Scientist: The target is a nucleotidyltransferase domain-containing protein from an Anaerolineae bacterium, and the binder is a nanobody of 125 residues. Both are numbered straight along the chains below, so the nanobody's numbers don't follow an antibody scheme.

Target: MADSTPIAMLPLTEELLKEIRKRVVNAFAPERVILFGSYAESRPTADSDLDLLVVTERPVSREERLQRMQGLFRDMPLPIQVITISRQEFEETRDVIGGIAYPAAKYGRVIYEKPF
Starting nanobody: QVQLQESGGGTVQPGGSLKLSCSAAPEPGFSVFAMGWFRQAPGQEREFVAGILMDEDGTYYADSVKGRFTISRDNAMNAVYLQMNSVKAEDTAVYYCAALLERGGVVSWRDEYYWGQGTQVTVSS

Structure prediction before any mutation:
Amino acid sequence: MADSTPIAMLPLTEELLKEIRKRVVNAFAPERVILFGSYAESRPTADSDLDLLVVTERPVSREERLQRMQGLFRDMPLPIQVITISRQEFEETRDVIGGIAYPAAKYGRVIYEKPF
Amino acid sequence: QVQLQESGGGTVQPGGSLKLSCSAAPEPGFSVFAMGWFRQAPGQEREFVAGILMDEDGTYYADSVKGRFTISRDNAMNAVYLQMNSVKAEDTAVYYCAALLERGGVVSWRDEYYWGQGTQVTVSS
């Protein structure tokens, strides 16, 4: 029973989560960062990505997101996906089934919120 | 939950300086995500003054205090300080230390601040 955890799956420790948070906050200056998907629901597999919804005051263009993502997680031990969304779009879609923010708002864990 | 202890309030002349301190004692399993200062003058709502992230870079100031007040922290003491310079009559208020907690890297969804008891700052000639 000692080897029930797959070798390829890295546990999401508090230390790793805080390092990911720090990098995302520095790169995007967000209002909120929400962990969602399989890691947030404690059911990741070896192929799971870490899914982050990054809520910003203003929309972030695809080009700007790619620029800020460049090299951001190069040394991380697991794949990290970032979806950026404005505060307005987050609020408009958080309670709508099928809305872009719905999974994160409903089943996510907030790992950062701009305190002030 | 967290116990907050404020100090440093008092009377200061216009243009003078004062330094406020607040230390936090969170319950086991919690850590302090952010700390800051709010203030409330008689007949007014409590308003944000300054805040700081405890484990990351990030300082925040109300427009009315930018350039005059500086917030800093001491992580070993779980404490924050508000250096108030060039004080004005409108800075007169009860200043409240505030804290946000986290557990396992998760911040409360509800934006629930914990509050200190308040310390009076009076700017008078």

Which part of the target does the nanobody face?

Colleague: A patch with two characters. One side is helical and mostly basic: E14, L17, K18, R21 and K22. The other is a strand, R109 to E113, running into a loop of K114, P115 and F116, where the surface turns greasy. In the starting design, the nanobody's D55 and E102 form salt bridges with the basic helix, while A34, F38, F48, Y60 and Y113 pack against F116. The backbone of V107 also hydrogen-bonds to the backbone of the target's V110. The structures are computer models, and binding is judged only from how those modelled interfaces score; nothing here has been measured.

Scientist: Start with D111K, in CDR3. D111 sits close to the target's E113, and both are negative. Would the substitution hurt how this binder sticks to the target?

Colleague: No, it's predicted to help, so D111K joins the working design. The K111 side chain now hydrogen-bonds to the backbone of the target's K114. Losing the repulsion between two acids probably contributes.

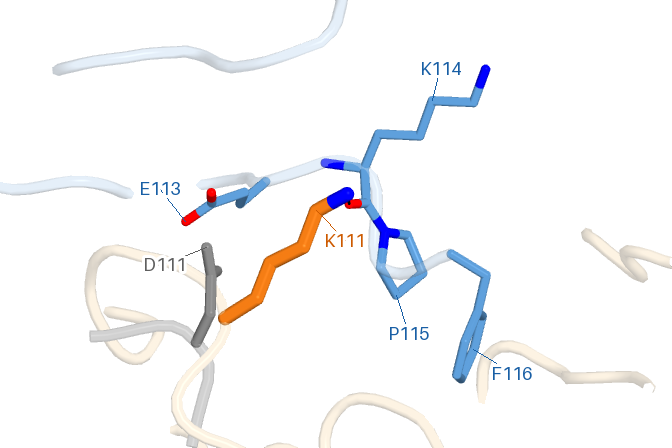
Close-up of D111K, with the old side chain in gray, the new one in orange and the target's E113, K114, P115 and F116 in blue. In every panel, a dashed line is a polar contact in that particular model; a bond that most other predictions lack is treated as absent in the text.

Scientist: Next is G51R, in CDR2. G51 only just reaches the target's F116. Does binding survive the substitution intact?

Colleague: No, it's predicted to weaken badly, and G51 stays. The model doesn't place R51 reliably, so there are no new contacts to read. My inference is that a long, charged side chain doesn't fit where glycine had none.

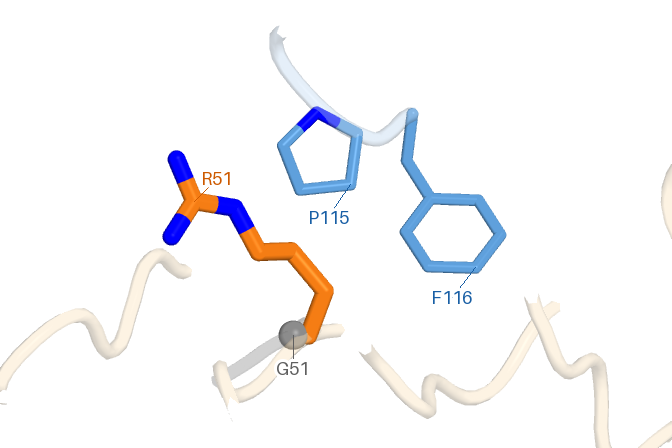
Close-up of G51R beside the target's P115 and F116.

Scientist: In CDR1, F33 packs against the target's R21, Y112 and P115. What is the expected outcome of F33Y relative to the working design?

Colleague: Likely comparable, so F33 is kept. Y33 still packs on Y112, and its side chain gains a hydrogen bond to the backbone of E113, but the packing on R21 and P115 drops out. Tyrosine keeps the aromatic ring and adds a polar group, so this looks like an even trade.

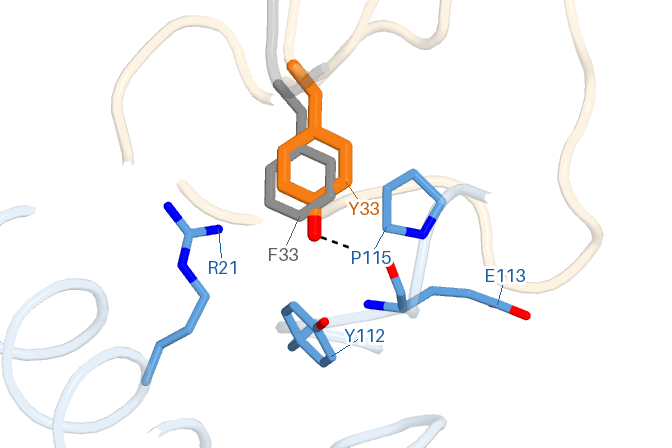
Close-up of F33Y with the target's R21, Y112, E113 and P115.

Scientist: Now Y60L, in CDR2. Y60 lies against the target's K114, P115 and F116. Would losing the tyrosine hurt binding?

Colleague: Yes, it's predicted to hurt, and Y60 stays. L60 has no dependable position in the model. Leucine is greasy too, but it lacks the aromatic ring, which probably suits the proline and phenylalanine here.

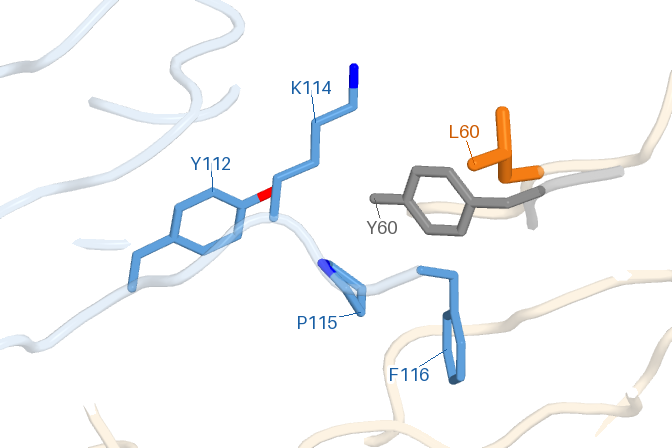
Close-up of Y60L with the target's Y112, K114, P115 and F116.

Scientist: Here's a triple variant in CDR3: L100D/G104S/V106A. L100 packs on the target's P115, G104 is at the fringe of E14 and L17, and V106 makes light contact with R109 and V110. Does binding survive all three intact?

Colleague: No, the prediction is weaker binding, and none of the three is carried forward. None of the new side chains is placed with confidence. Putting a charge where L100 met a proline is a plausible problem, but the three came together, so the loss can't be pinned on any one.

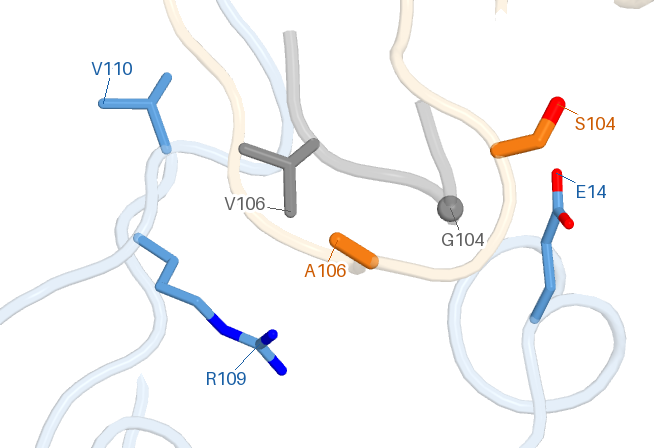
Close-up of V106A and G104S, with the variant laid onto the earlier design's pose and the target's E14, R109 and V110 drawn.

Scientist: E56 in CDR2 has a salt bridge with the target's R21. What should we expect from E56L, compared with the working design?

Colleague: Likely improved, and by a large margin; L56 enters the working design. The salt bridge is gone, but L56 packs across R21, K22 and Y112. A greasy side chain probably gains more here, against the carbon-rich parts of those residues, than the single charge pair gave.

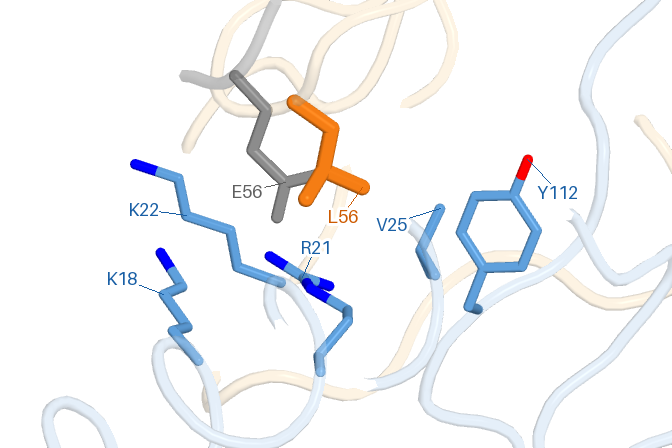
Close-up of E56L with the target's K18, R21, K22, V25 and Y112.

Scientist: Then try L56V at the same position, where L56 now covers the target's R21, K22 and Y112. Would that hurt?

Colleague: Yes, it's predicted to bind less well, so L56 stays. V56 touches K22 and V25 but no longer R21 or Y112. Valine is just as greasy but smaller, so it probably covers less of this surface.

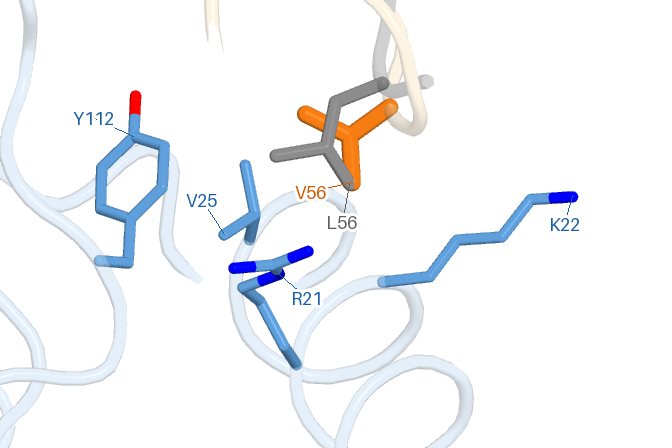
Close-up of L56V with the target's R21, K22, V25 and Y112.

Scientist: Back to CDR1 with F33Q. F33 is packing on the target's R21 and Y112. Does binding survive a polar, non-aromatic side chain there?

Colleague: Not intact: it's predicted to weaken, and F33 is retained. Q33 has only a slight contact with R21, and the whole binder shifts. L56 moves off R21 onto V25, Y60 loses P115, and E102 loses its salt bridge with K18. V107 picks up E14, including a hydrogen bond from its backbone, but that doesn't seem to compensate. The missing aromatic ring is the likely cause, since F33Y kept one and held level.

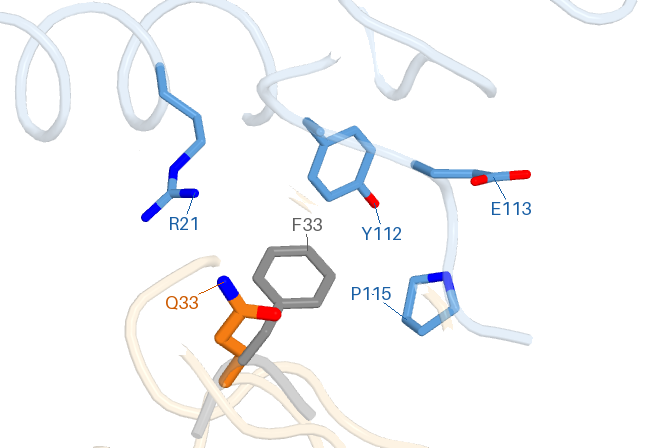
Close-up of F33Q with the target's R21, Y112, E113 and P115.

Scientist: Another triple: A34N/E102R/R110H. A34 in CDR1 packs on the target's P115 and F116. In CDR3, E102 bridges to K18 and R21, and R110 lightly meets E113. What's the expected outcome against the working design?

Colleague: Likely impaired, and severely; all three are dropped. None of the new side chains settles into a trustworthy position. E102R puts a positive charge where an acid had faced two basic residues, which could well matter, but the variant doesn't separate it from the other two.

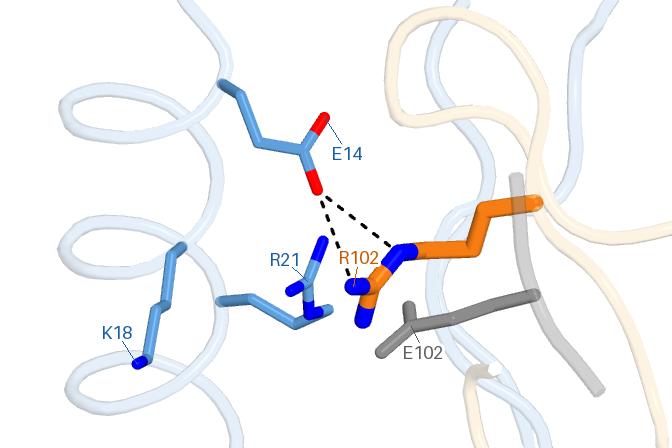
Close-up of E102R with the target's E14, K18 and R21.

Scientist: V106 in CDR3 packs on the target's R109. Would V106R hurt how the binder sticks?

Colleague: Yes, predicted binding drops, and V106 stays. R106 still packs on R109 but brings a second positive charge close to it, and neighboring V107 loses its packing on V110. Repulsion between the two arginines is the probable reason.

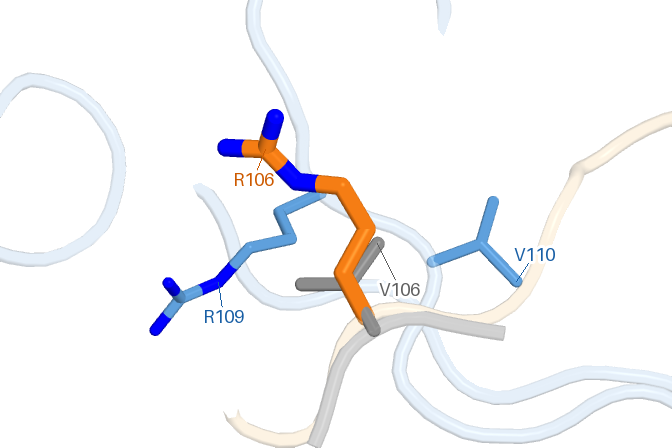
Close-up of V106R with the target's R109 and V110.

Scientist: W109G is a drastic cut in CDR3, because W109 packs on the target's V110. Does binding survive it intact?

Colleague: Yes, and it's predicted to improve, so G109 is carried forward. The contacts don't explain why. G109 has no steady contact with the target, V107 loses its packing on V110, and the binder's R110 ends up near the target's R94, which has the same charge. All that can be said is that the tryptophan seems dispensable here.

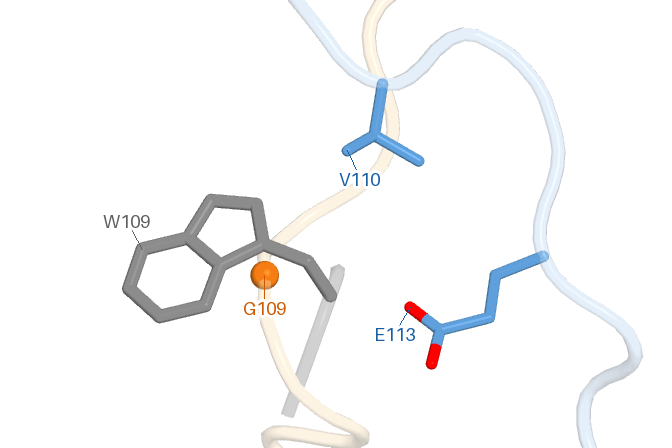
Close-up of W109G with the target's V110 and E113.

Scientist: G51 again, still only grazing the target's F116. This time it's G51F, greasy instead of charged. What does the model expect relative to the working design?

Colleague: Likely much worse, so the glycine remains. F51 does pack on P115, but A34 loses its contact with F116. Arginine and phenylalanine share little except size, so bulk at this position is the likely problem.

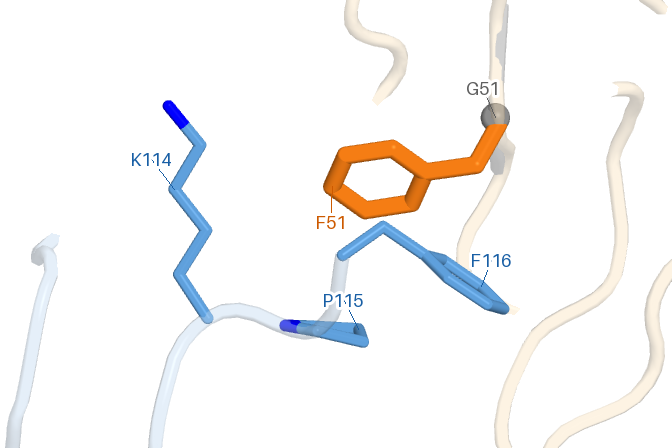
Close-up of G51F, with the old binder laid onto the new pose and the target's K114, P115 and F116 drawn.

Scientist: Next door in CDR2, I52 also has just a faint contact with the target's F116. Would I52Q hurt binding?

Colleague: No, there's likely no real effect, and I52 is kept. Q52 has the same faint contact with F116. With so little touching the target, the switch from greasy to polar probably has little to act on.

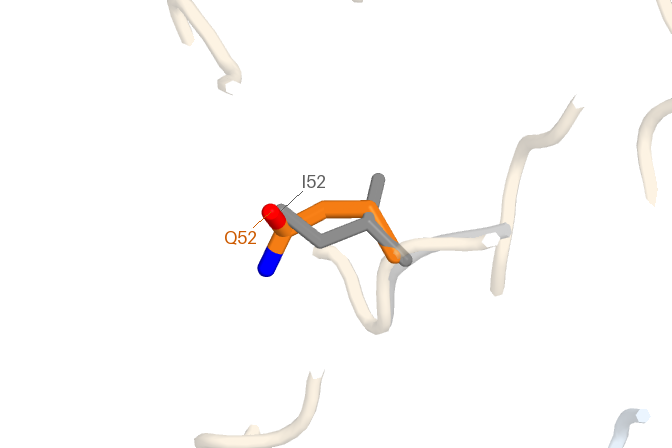
Close-up of I52Q, where no target residue is close enough to be drawn.

Scientist: L100 in CDR3 packs on the target's P115. Does binding survive L100F intact?

Colleague: No, it's predicted to weaken severely, and L100 stays. F100 still packs on P115, but the binder shifts. D55 and E102 both lose their salt bridges with K18, and Y60 comes off P115. New contacts from F33 to P115, from L56 to V25 and from the backbone of D57 to N26 don't appear to make up for that. The larger ring probably forces the shift.

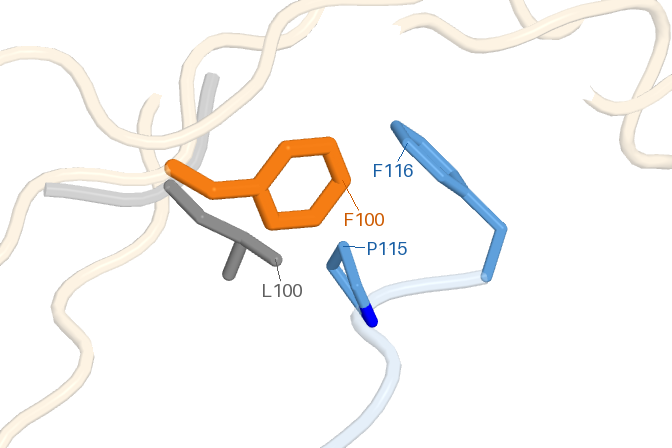
Close-up of L100F, with the old binder laid onto the new pose and the target's P115 and F116 drawn.

Scientist: What about K111D, putting the original acid back? K111 now only skims the target's K114, P115 and F116. What outcome is expected against the working design?

Colleague: Likely comparable, so K111 stays. D111 has no steady contact, not even with E113, the acid it sat beside at the start. Meanwhile R110 leaves R94, packs on E113 and hydrogen-bonds through its side chain to the backbone of K114. With the old clash of charges absent, the lysine's earlier advantage probably has little left to rest on.

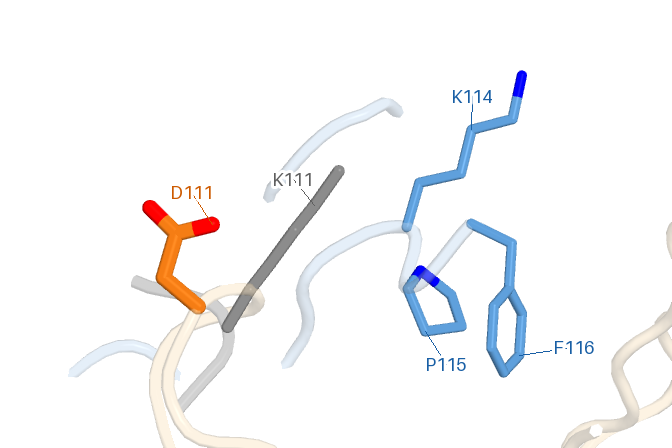
Close-up of K111D with the target's K114, P115 and F116.

Scientist: One more triple: S31D/F33Y/R110S. In CDR1, S31 is at the edge of the target's K18 and F33 packs on R21 and Y112. In CDR3, R110 sits near R94, positive beside positive. Would this hurt binding?

Colleague: No, it's predicted to help, and all three join the working design. D31 forms a salt bridge with K18, though it also sits near the acidic E14. The Y33 side chain hydrogen-bonds to the backbone of E113, and S110 hydrogen-bonds to E113. Elsewhere, D55 adds a salt bridge with R21, and V107 packs on V110 again. An acid near K18 makes sense on charge, but the gain belongs to the set; F33Y alone made no real difference earlier.

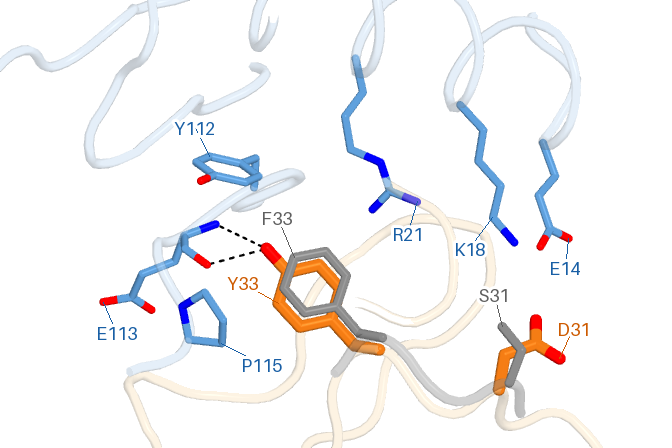
Close-up of F33Y and S31D with the target's E14, K18, R21, Y112, E113 and P115.

Scientist: So where does the working design end up?

Colleague: That variant is the best overall, predicted to bind far better than the starting nanobody. It carries S31D, F33Y, E56L, W109G, R110S and D111K.

Final nanobody: QVQLQESGGGTVQPGGSLKLSCSAAPEPGFDVYAMGWFRQAPGQEREFVAGILMDLDGTYYADSVKGRFTISRDNAMNAVYLQMNSVKAEDTAVYYCAALLERGGVVSGSKEYYWGQGTQVTVSS

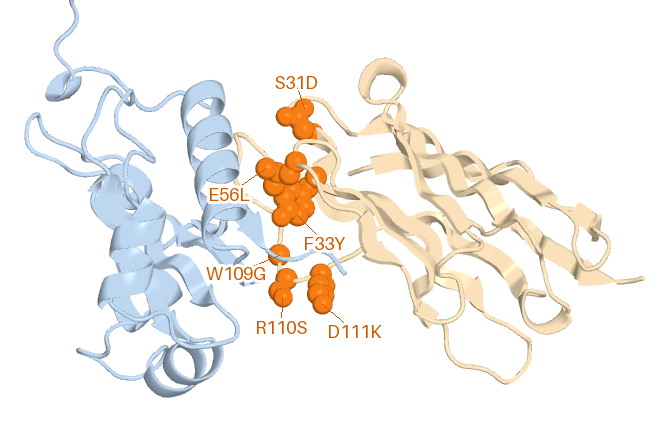
The whole final complex, with the target in pale blue, the binder in pale orange and the side chains that differ from the start as orange spheres.

Scientist: What does this target want from a binder, then?

Colleague: On the basic helix, the predictions favor acids facing K18 and R21: D55 and E102, with D31 as a likely helper. Neither D55 nor E102 was changed on its own, so their importance is inferred from their contacts. Position 56 is the exception, where leucine is favored over both glutamate and the smaller valine.

Against Y112 and the P115–F116 end, the predictions favor greasy and aromatic side chains. Position 33 wants an aromatic ring, with phenylalanine and tyrosine about equal when swapped alone. Position 60 favors tyrosine over leucine, and position 100 favors leucine over the larger phenylalanine. V107 lines up with V110 through its backbone.

The predictions advise against bulk at position 51 and against an added positive charge at 106, beside R109. Reversing the charge at 102 is also suspect, though it was only seen alongside other substitutions. Positions 52 and 109 look forgiving: glutamine does as well as isoleucine at 52, and glycine is favored over tryptophan at 109. At 111, lysine helped at first but was no better than aspartate once its surroundings had changed, so a substitution is worth judging again whenever the design around it moves.